# A nanobody against an acidic helix of a HicB family protein

A helix lined with glutamate and aspartate poses a chemical problem. Its carboxylates are comfortable in water, so a binder that covers them must supply new partners while also fitting the nonpolar surface between them. Such a helix dominates this site on a predicted nuclease of the RNase H fold, HicB family, from Bacillales.

Target sequence: MSTLEKKQLKEYLERPYNIILKAIHDEAGQYYAARVLEFDGCIATGETKEEAYAAVSEVLEGFIEDMLEDGDPIPEPIGDDQFSGNLRIRMPKSLHRNLSQAAKLEGVSLNQYLIHKLSK

Starting nanobody: QVQLVESGGGLVQPGGSLRLSCAASGFNVSDLAMIWVRQAPGKGPEWIAYIFKTVIRFRDDSTKGRFTISRDNAKNTLYLQMTSLKPEDTALYYCARFKFSKGSIDYRGPGTQVTVSS

In silico complex, binder last:
Amino acid sequence: MSTLEKKQLKEYLERPYNIILKAIHDEAGQYYAARVLEFDGCIATGETKEEAYAAVSEVLEGFIEDMLEDGDPIPEPIGDDQFSGNLRIRMPKSLHRNLSQAAKLEGVSLNQYLIHKLSK
Amino acid sequence: QVQLVESGGGLVQPGGSLRLSCAASGFNVSDLAMIWVRQAPGKGPEWIAYIFKTVIRFRDDSTKGRFTISRDNAKNTLYLQMTSLKPEDTALYYCARFKFSKGSIDYRGPGTQVTVSS
């Protein structure tokens, strides 16, 4: 791997990728699994959370090394900046009326009413 | 030129042990993820375990407690130590280079036969 690719690898590993950690209880006993959300199949296990995290970080390094060597596009971390927060929904006219009336009875906008109902 | 050559297979009784070797040339086993795969007669290939840096992962529990994957970087050799062998472990065993980003093998050896029979 070239000097440029080694520098790129370090920069990618510093990015805020999302690591999901789970405690597992199965026939093998009690342990932890870690996965990196943005990389399909980037999974590792460990007896402790710290071990699982360290292991998945090494697997992530392998994914990025392979992608750099092959010239494949590397996923960006998933974050709020990928979402505008704007959504357009189509619905039956009767549902639209009912929601509008319910929002008015509660003294809020339709948008505020919908956000409240979906946030539960 | 990339070469992988397995050895150490053979006929063994149930409960026995074997150590498979995979001699590599044309690349360093320490630089890449290395994987053991087996294929039983009439069945598709089944990956067993891989090793990359300090990470070792087994496909499932059926082999995890009985098999050990390791490597010797100075000899450029990958190993699979098998113990408590069962008739269902009968298969062609081969080593391969594994690509994380592809979820697949980019090069494999010809394999060594393991037969577990009374």
């Amino acid at each position: 791997m070239s000097t440029l690719e080694k520098k790129q690898l370090k920069e990618y590993l510093e990015r805020p990728y999302n690591i999901i950690l789970k405690a597992i209880h199965d026939e093998a006993g009690q342990y932890y699994a870690a996965r990196v959300l943005e990389f399909d199949g980037c999974i590792a296990t460990g007896e402790t959370k710290e071990e699982a995290y360290a292991a998945v970080s090494e697997v992530l390094e392998g994914f990025i090394e392979d992608m750099l060597e092959d010239g494949d596009p590397i996923p960006e971390p998933i974050g709020d900046d990928q979402f505008s927060g704007n959504l357009r929904i189509r619905m039956p006219k009767s549902l639209h009326r009912n929601l509008s009336q319910a929002a008015k009875l509660e003294g809020v906008s339709l948008n505020q009413y919908l956000i409240h109902k979906l946030s539960k | 030129q990339v070469q992988l050559v397995e050895s150490g297979g053979g006929l063994v009784q149930p409960g026995g042990s074997l150590r498979l070797s995979c001699a590599a040339s044309g690349f360093n086993v320490s630089d890449l993820a290395m994987i053991w795969v087996r294929q039983a007669p009439g069945k598709g290939p089944e990956w067993i375990a891989y090793i990359f840096k300090t990470v070792i992962r087994f496909r499932d529990d059926s082999t995890k407690g009985r098999f050990t994957i390791s490597r010797d970087n100075a000899k450029n050799t990958l190993y699979l130590q098998m113990t408590s062998l069962k008739p269902e472990d009968t298969a062609l065993y081969y080593c391969a280079r594994f690509k994380f980003s592809k979820g697949s093998i980019d090069y494999r050896g010809p394999g060594t036969q393991v037969t577990v029979s009374s």

Numbering runs sequentially along each chain rather than following an antibody scheme. Every structure and every change in binding described here is a computational prediction, unconfirmed by measurement.

At the start, the binder's CDR2 loop lies against the target helix from A55 to G62, and CDR3 extends from target V59 to D72. Substitutions always refer to the binder.

## The CDR3 and CDR2 contacts

Once S101→Y is introduced, the nanobody becomes a weaker binder in the prediction. The CDR3 serine rests against target M67 and forms a backbone hydrogen bond with target D66. With tyrosine, no reliable binding arrangement emerges, perhaps because the ring needs too much room. The starting design stays.

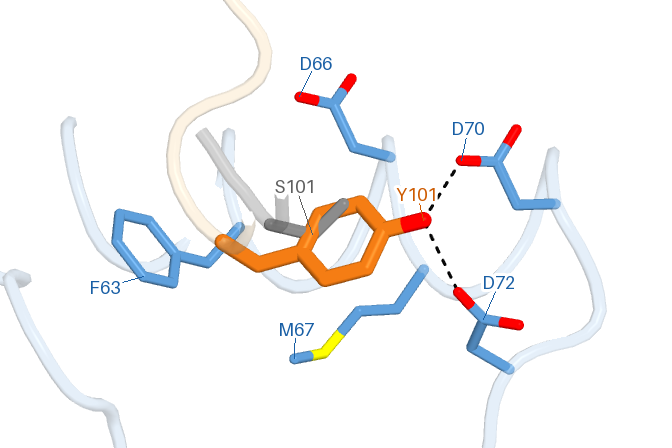
S101→Y near target F63, D66, M67, D70 and D72, with the old side chain gray, the new one orange and target residues blue. In every panel, a dashed line is a polar contact in that particular model; only those that persist from model to model count as bonds in the text.

The next trial looks at F52→H/F100→V, and the predicted call is little change in binding. In CDR3, V100 keeps the phenylalanine's contacts with target V59, G62, F63 and D66. In CDR2, F52 lies on target E58 and G62, whereas H52 leaves G62 and hydrogen-bonds to E58 and E65. The binder shifts: its T54 releases target E58, while its D31 reaches target M1 and K6. These gains and losses may cancel, and neither substitution is kept.

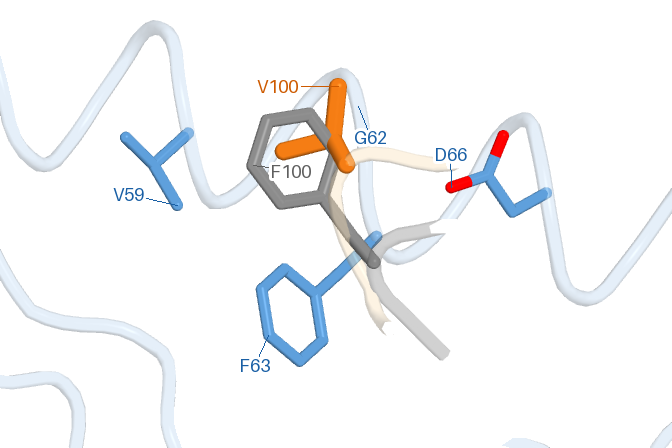
F100→V beside target V59, G62, F63 and D66.

## CDR1 and the middle of the helix

As long as L32→K is included, the binder is predicted to outbind the starting design by a wide margin. The CDR1 leucine has no lasting contact with the target, but lysine forms a salt bridge with target E69. Its long, flexible side chain apparently turns an idle position into a partner for the acidic surface. K32 is carried forward.

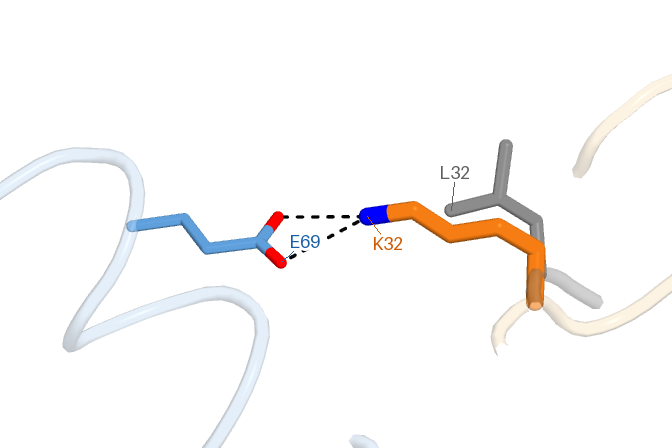
L32→K beside target E69.

Against the best design so far, T54→K/F100→H is predicted to make a better binder. K54 loses threonine's side-chain hydrogen bond to target E58 but retains the backbone bond and packing. H100 keeps contact with target G62, F63 and D66 while leaving V59, which binder F52 now touches. Binder R57 also gains a hydrogen bond to the backbone of target I43. Neither substitution can be credited alone, and both are carried forward.

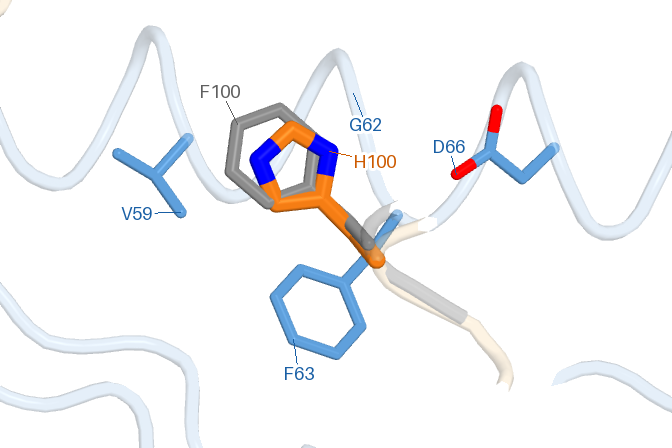
F100→H beside target V59, G62, F63 and D66.

Once D31→H/K32→R is introduced, predicted binding becomes much weaker. R32 preserves the salt bridge to target E69, while H31 loses only a glancing contact with target E65. Binder K53 also stops packing against target E61. These small changes do not readily explain so large a drop, and the pair is set aside.

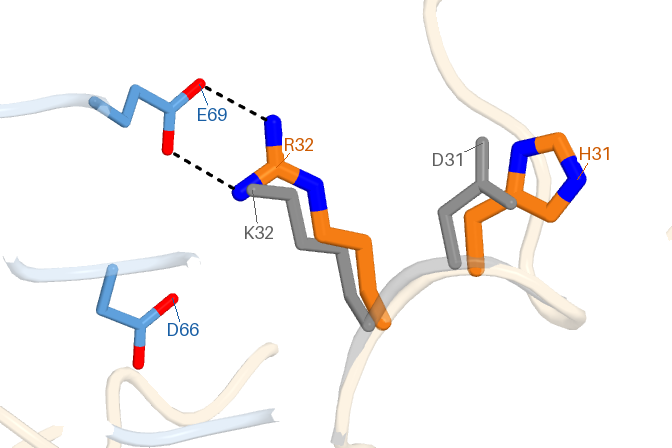
D31→H and K32→R with target D66 and E69.

For H100→L, the predicted call is reduced binding. Leucine retains the packing on target G62 and F63 and the backbone bond to D66. Binder S101 gains contact with target F63, but binder K53 loses its packing on target E61, and binder R57 its bond to target I43. The cost may therefore arise from how the whole interface settles. H100 stays.

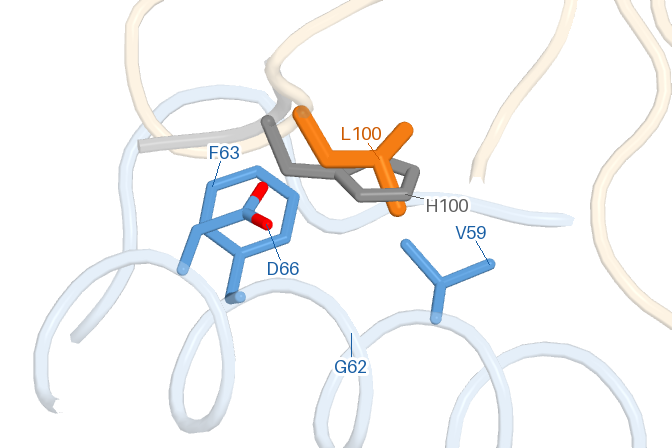
H100→L beside target V59, G62, F63 and D66.

## Along the helix face

With F52→G/S101→K included, the binder is expected to fall far short of the best design so far. Glycine removes the ring covering target E58, V59 and G62, while lysine replaces the small serine beside target M67. No dependable pose is found, so the damage cannot be divided between them. Both are dropped.

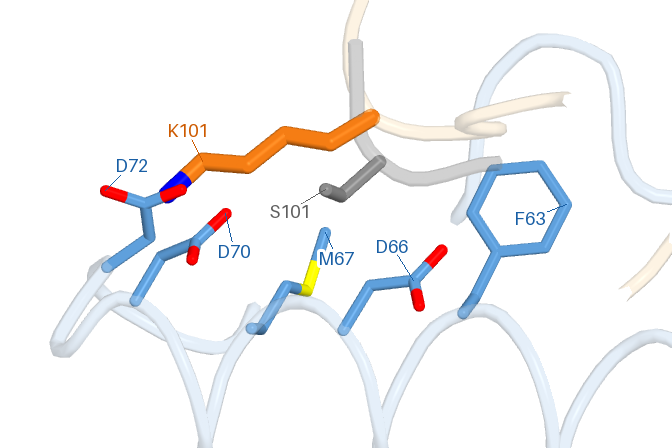
S101→K, overlaid on the earlier design's pose, near target F63, D66, M67, D70 and D72.

Against the best design so far, S101→T is predicted to leave a much poorer binder. Threonine still touches target M67, but the backbone hydrogen bond to target D66 disappears, as does the salt bridge from binder K102 to target D72. Threonine adds only a methyl group, yet branching so near the backbone can restrict a loop's shape, a plausible cause of both losses. S101 stays.

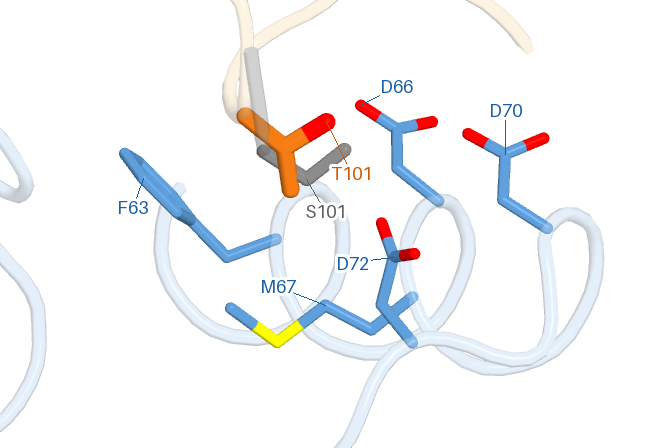
S101→T near target F63, D66, M67, D70 and D72.

Once V55→I/K102→N is introduced, the modelled binder becomes far weaker. V55 touches target A55 and V59, whereas the larger isoleucine touches A55 and E58. Neutral N102 loses the salt bridge to target D72. Packing also lapses between binder F52 and target V59, and between binder K54 and target E58. Either poorer fit or lost charge could be responsible, and neither substitution is kept.

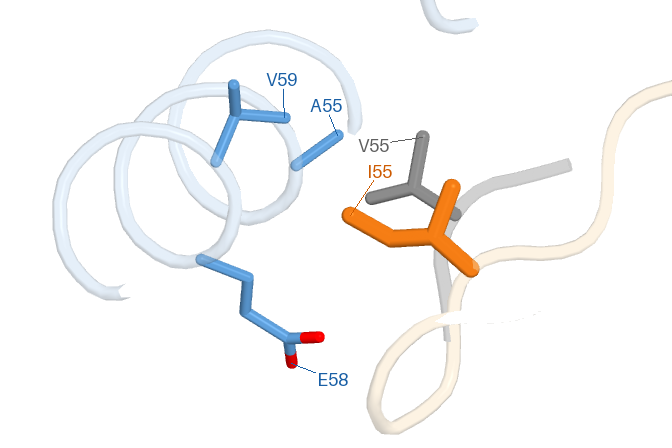
V55→I beside target A55, E58 and V59.

Taking F52→H alone, the prediction is sharply reduced binding. Histidine again hydrogen-bonds to target E58 and E65, giving up V59 and G62 as the binder shifts. Binder D31 reaches target M1 and binder K32 reaches target D66, but binder K54 loses target E58 and binder V55 loses target A55. Here, new polar contacts seem a poor exchange for the original packing. The earlier neutral result came with different residues at binder positions 32, 54 and 100, so context appears to matter. F52 stays.

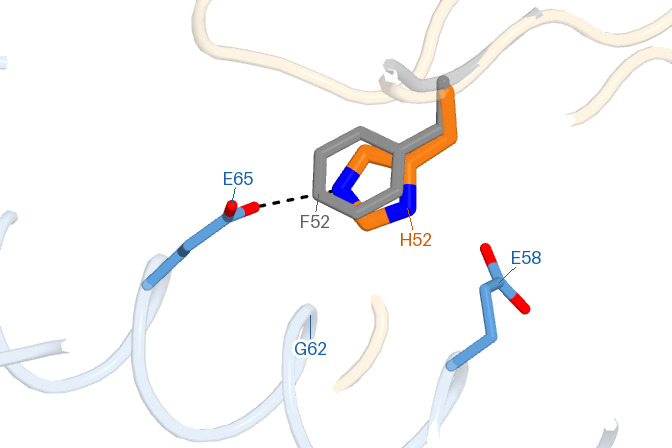
F52→H near target E58, G62 and E65, with the old binder overlaid on the new pose.

## The rim and the neighboring strand

As long as D31→K is included, the binder is predicted to underperform the best design so far. Both side chains only graze target E65, and binder K53 loses its packing on target E61. The contacts offer little further explanation, but they suggest that positive charge without a specific partner need not help, even near an acidic surface. D31 stays.

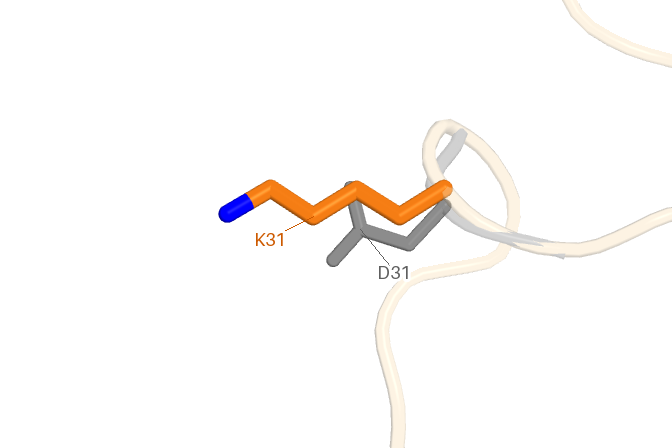
D31→K, with no target residue near enough to be drawn.

Against the best design so far, F52→P/R57→H gives a far poorer predicted binder. The variant has no trustworthy pose. Proline removes the aromatic cover over target E58, V59 and G62 and constrains the backbone, while histidine may not reach target I43 as arginine does. Either could contribute, and both are discarded.

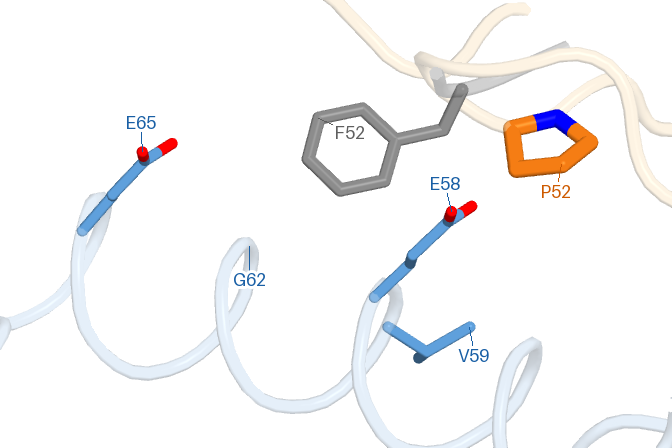
F52→P near target E58, V59, G62 and E65.

Once K54→T/R57→Q is introduced, the nanobody is predicted to bind more tightly. T54 restores the side-chain hydrogen bond to target E58. Q57 trades arginine's bond to target I43 for packing on A44 and hydrogen bonds to both the backbone and side chain of T45. An amide can donate and accept hydrogen bonds, which may suit this strand. Binder D61 also gains contact with target A28. Both substitutions are carried forward, their separate contributions unknown.

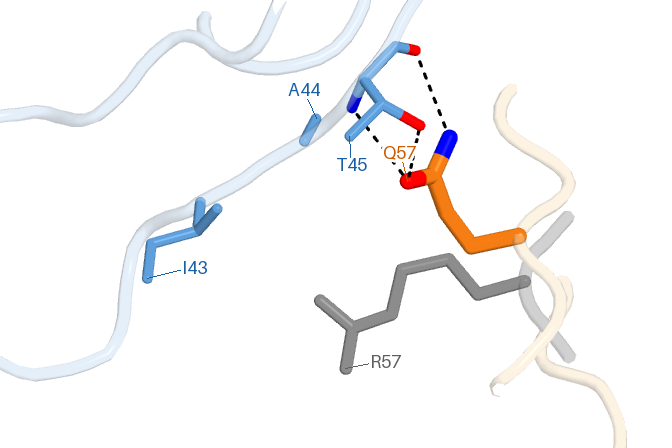
R57→Q beside target I43, A44 and T45.

## The center of the interface

For Y50→F/S101→T, the computed result is a large loss of binding. Y50 only brushes target V59, while S101 contacts target D66 and M67, and the variant has no convincing pose. S101→T is damaging alone in an earlier trial and may suffice to explain this, leaving the role of the tyrosine hydroxyl unresolved. Neither substitution is kept.

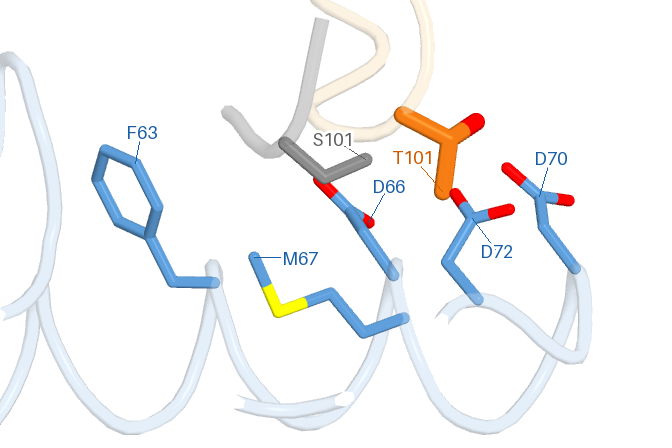
S101→T, overlaid on the earlier design's pose, near target F63, D66, M67, D70 and D72.

With F52→N/S101→Y included, the binder is expected to trail the best design so far badly. A small polar group replaces the ring over target V59 and G62, and a bulky ring replaces the serine by target M67. No reliable arrangement is available to inspect, though the result agrees with the single substitutions at both positions. The pair is dropped.

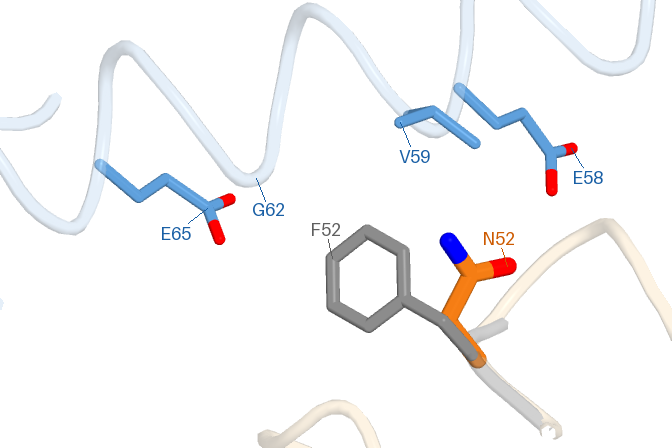
F52→N, overlaid on the earlier design's pose, near target E58, V59, G62 and E65.

Against the best design so far, K53→R/H100→F is predicted to leave binding essentially unchanged. Arginine keeps lysine's salt bridges to target E61 and E65. F100 retains histidine's contacts and adds target V59, which binder F52 relinquishes, while binder S101 adds packing on target D66. The two rings seem able to trade coverage of that valine. K53 and H100 stay.

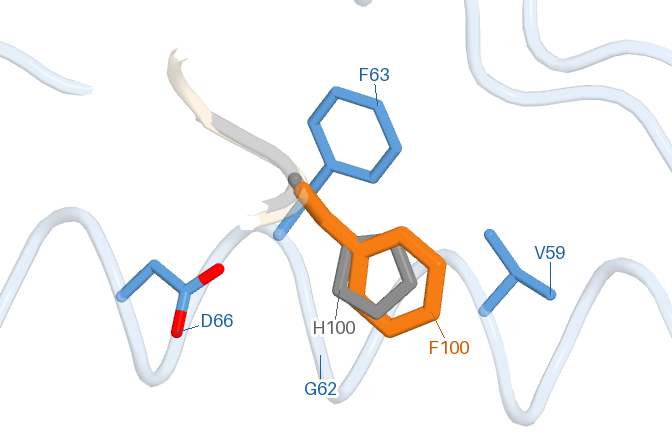
H100→F beside target V59, G62, F63 and D66.

Once H100→R is introduced, predicted binding becomes much weaker. Histidine lies against target G62 and F63 with a backbone bond to D66, but arginine yields no dependable pose. Despite the surrounding acids, this nonpolar patch probably accommodates a long, charged side chain poorly. H100 stays.

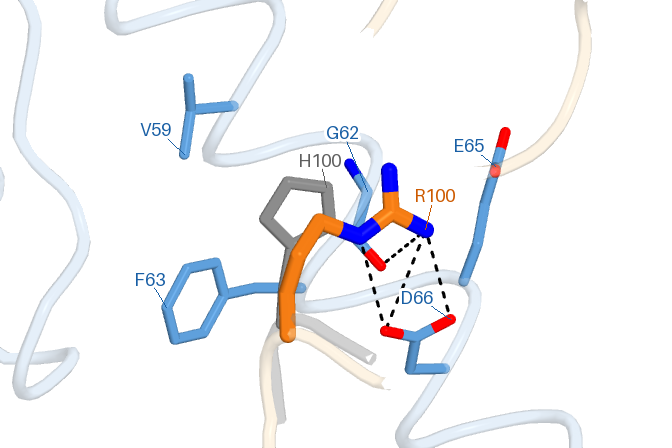
H100→R near target V59, G62, F63, E65 and D66.

## The interface as a whole

The best design overall carries L32→K/R57→Q/F100→H and is predicted to bind far better than the start, with a confidently modelled interface.

Final nanobody: QVQLVESGGGLVQPGGSLRLSCAASGFNVSDKAMIWVRQAPGKGPEWIAYIFKTVIQFRDDSTKGRFTISRDNAKNTLYLQMTSLKPEDTALYYCARFKHSKGSIDYRGPGTQVTVSS

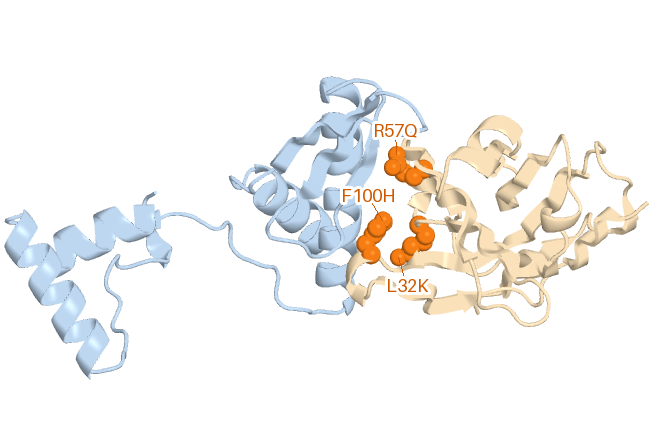
The final complex, with the target pale blue, the binder pale orange and side chains that differ from the start as orange spheres.

The predictions favor close central packing bordered by paired charges. Binder F52 and V55 supply nonpolar cover around target V59. Binder position 100 suits a ring over target G62 and F63: histidine, or phenylalanine when tested alongside R53. Small, unbranched S101 preserves the backbone bond to target D66.

Around that center, the favored binder lysines each have target partners: K32 with E69, K53 with E61 and E65, K99 with D70, and K102 with D72. Neutral, polar T54 and Q57 are favored together, hydrogen-bonding to target E58 and T45 respectively.

In the binder, the predictions argue against bulk or branching at 101, replacing phenylalanine at 52, leucine or arginine at 100, and adding positive charge where it finds no partner.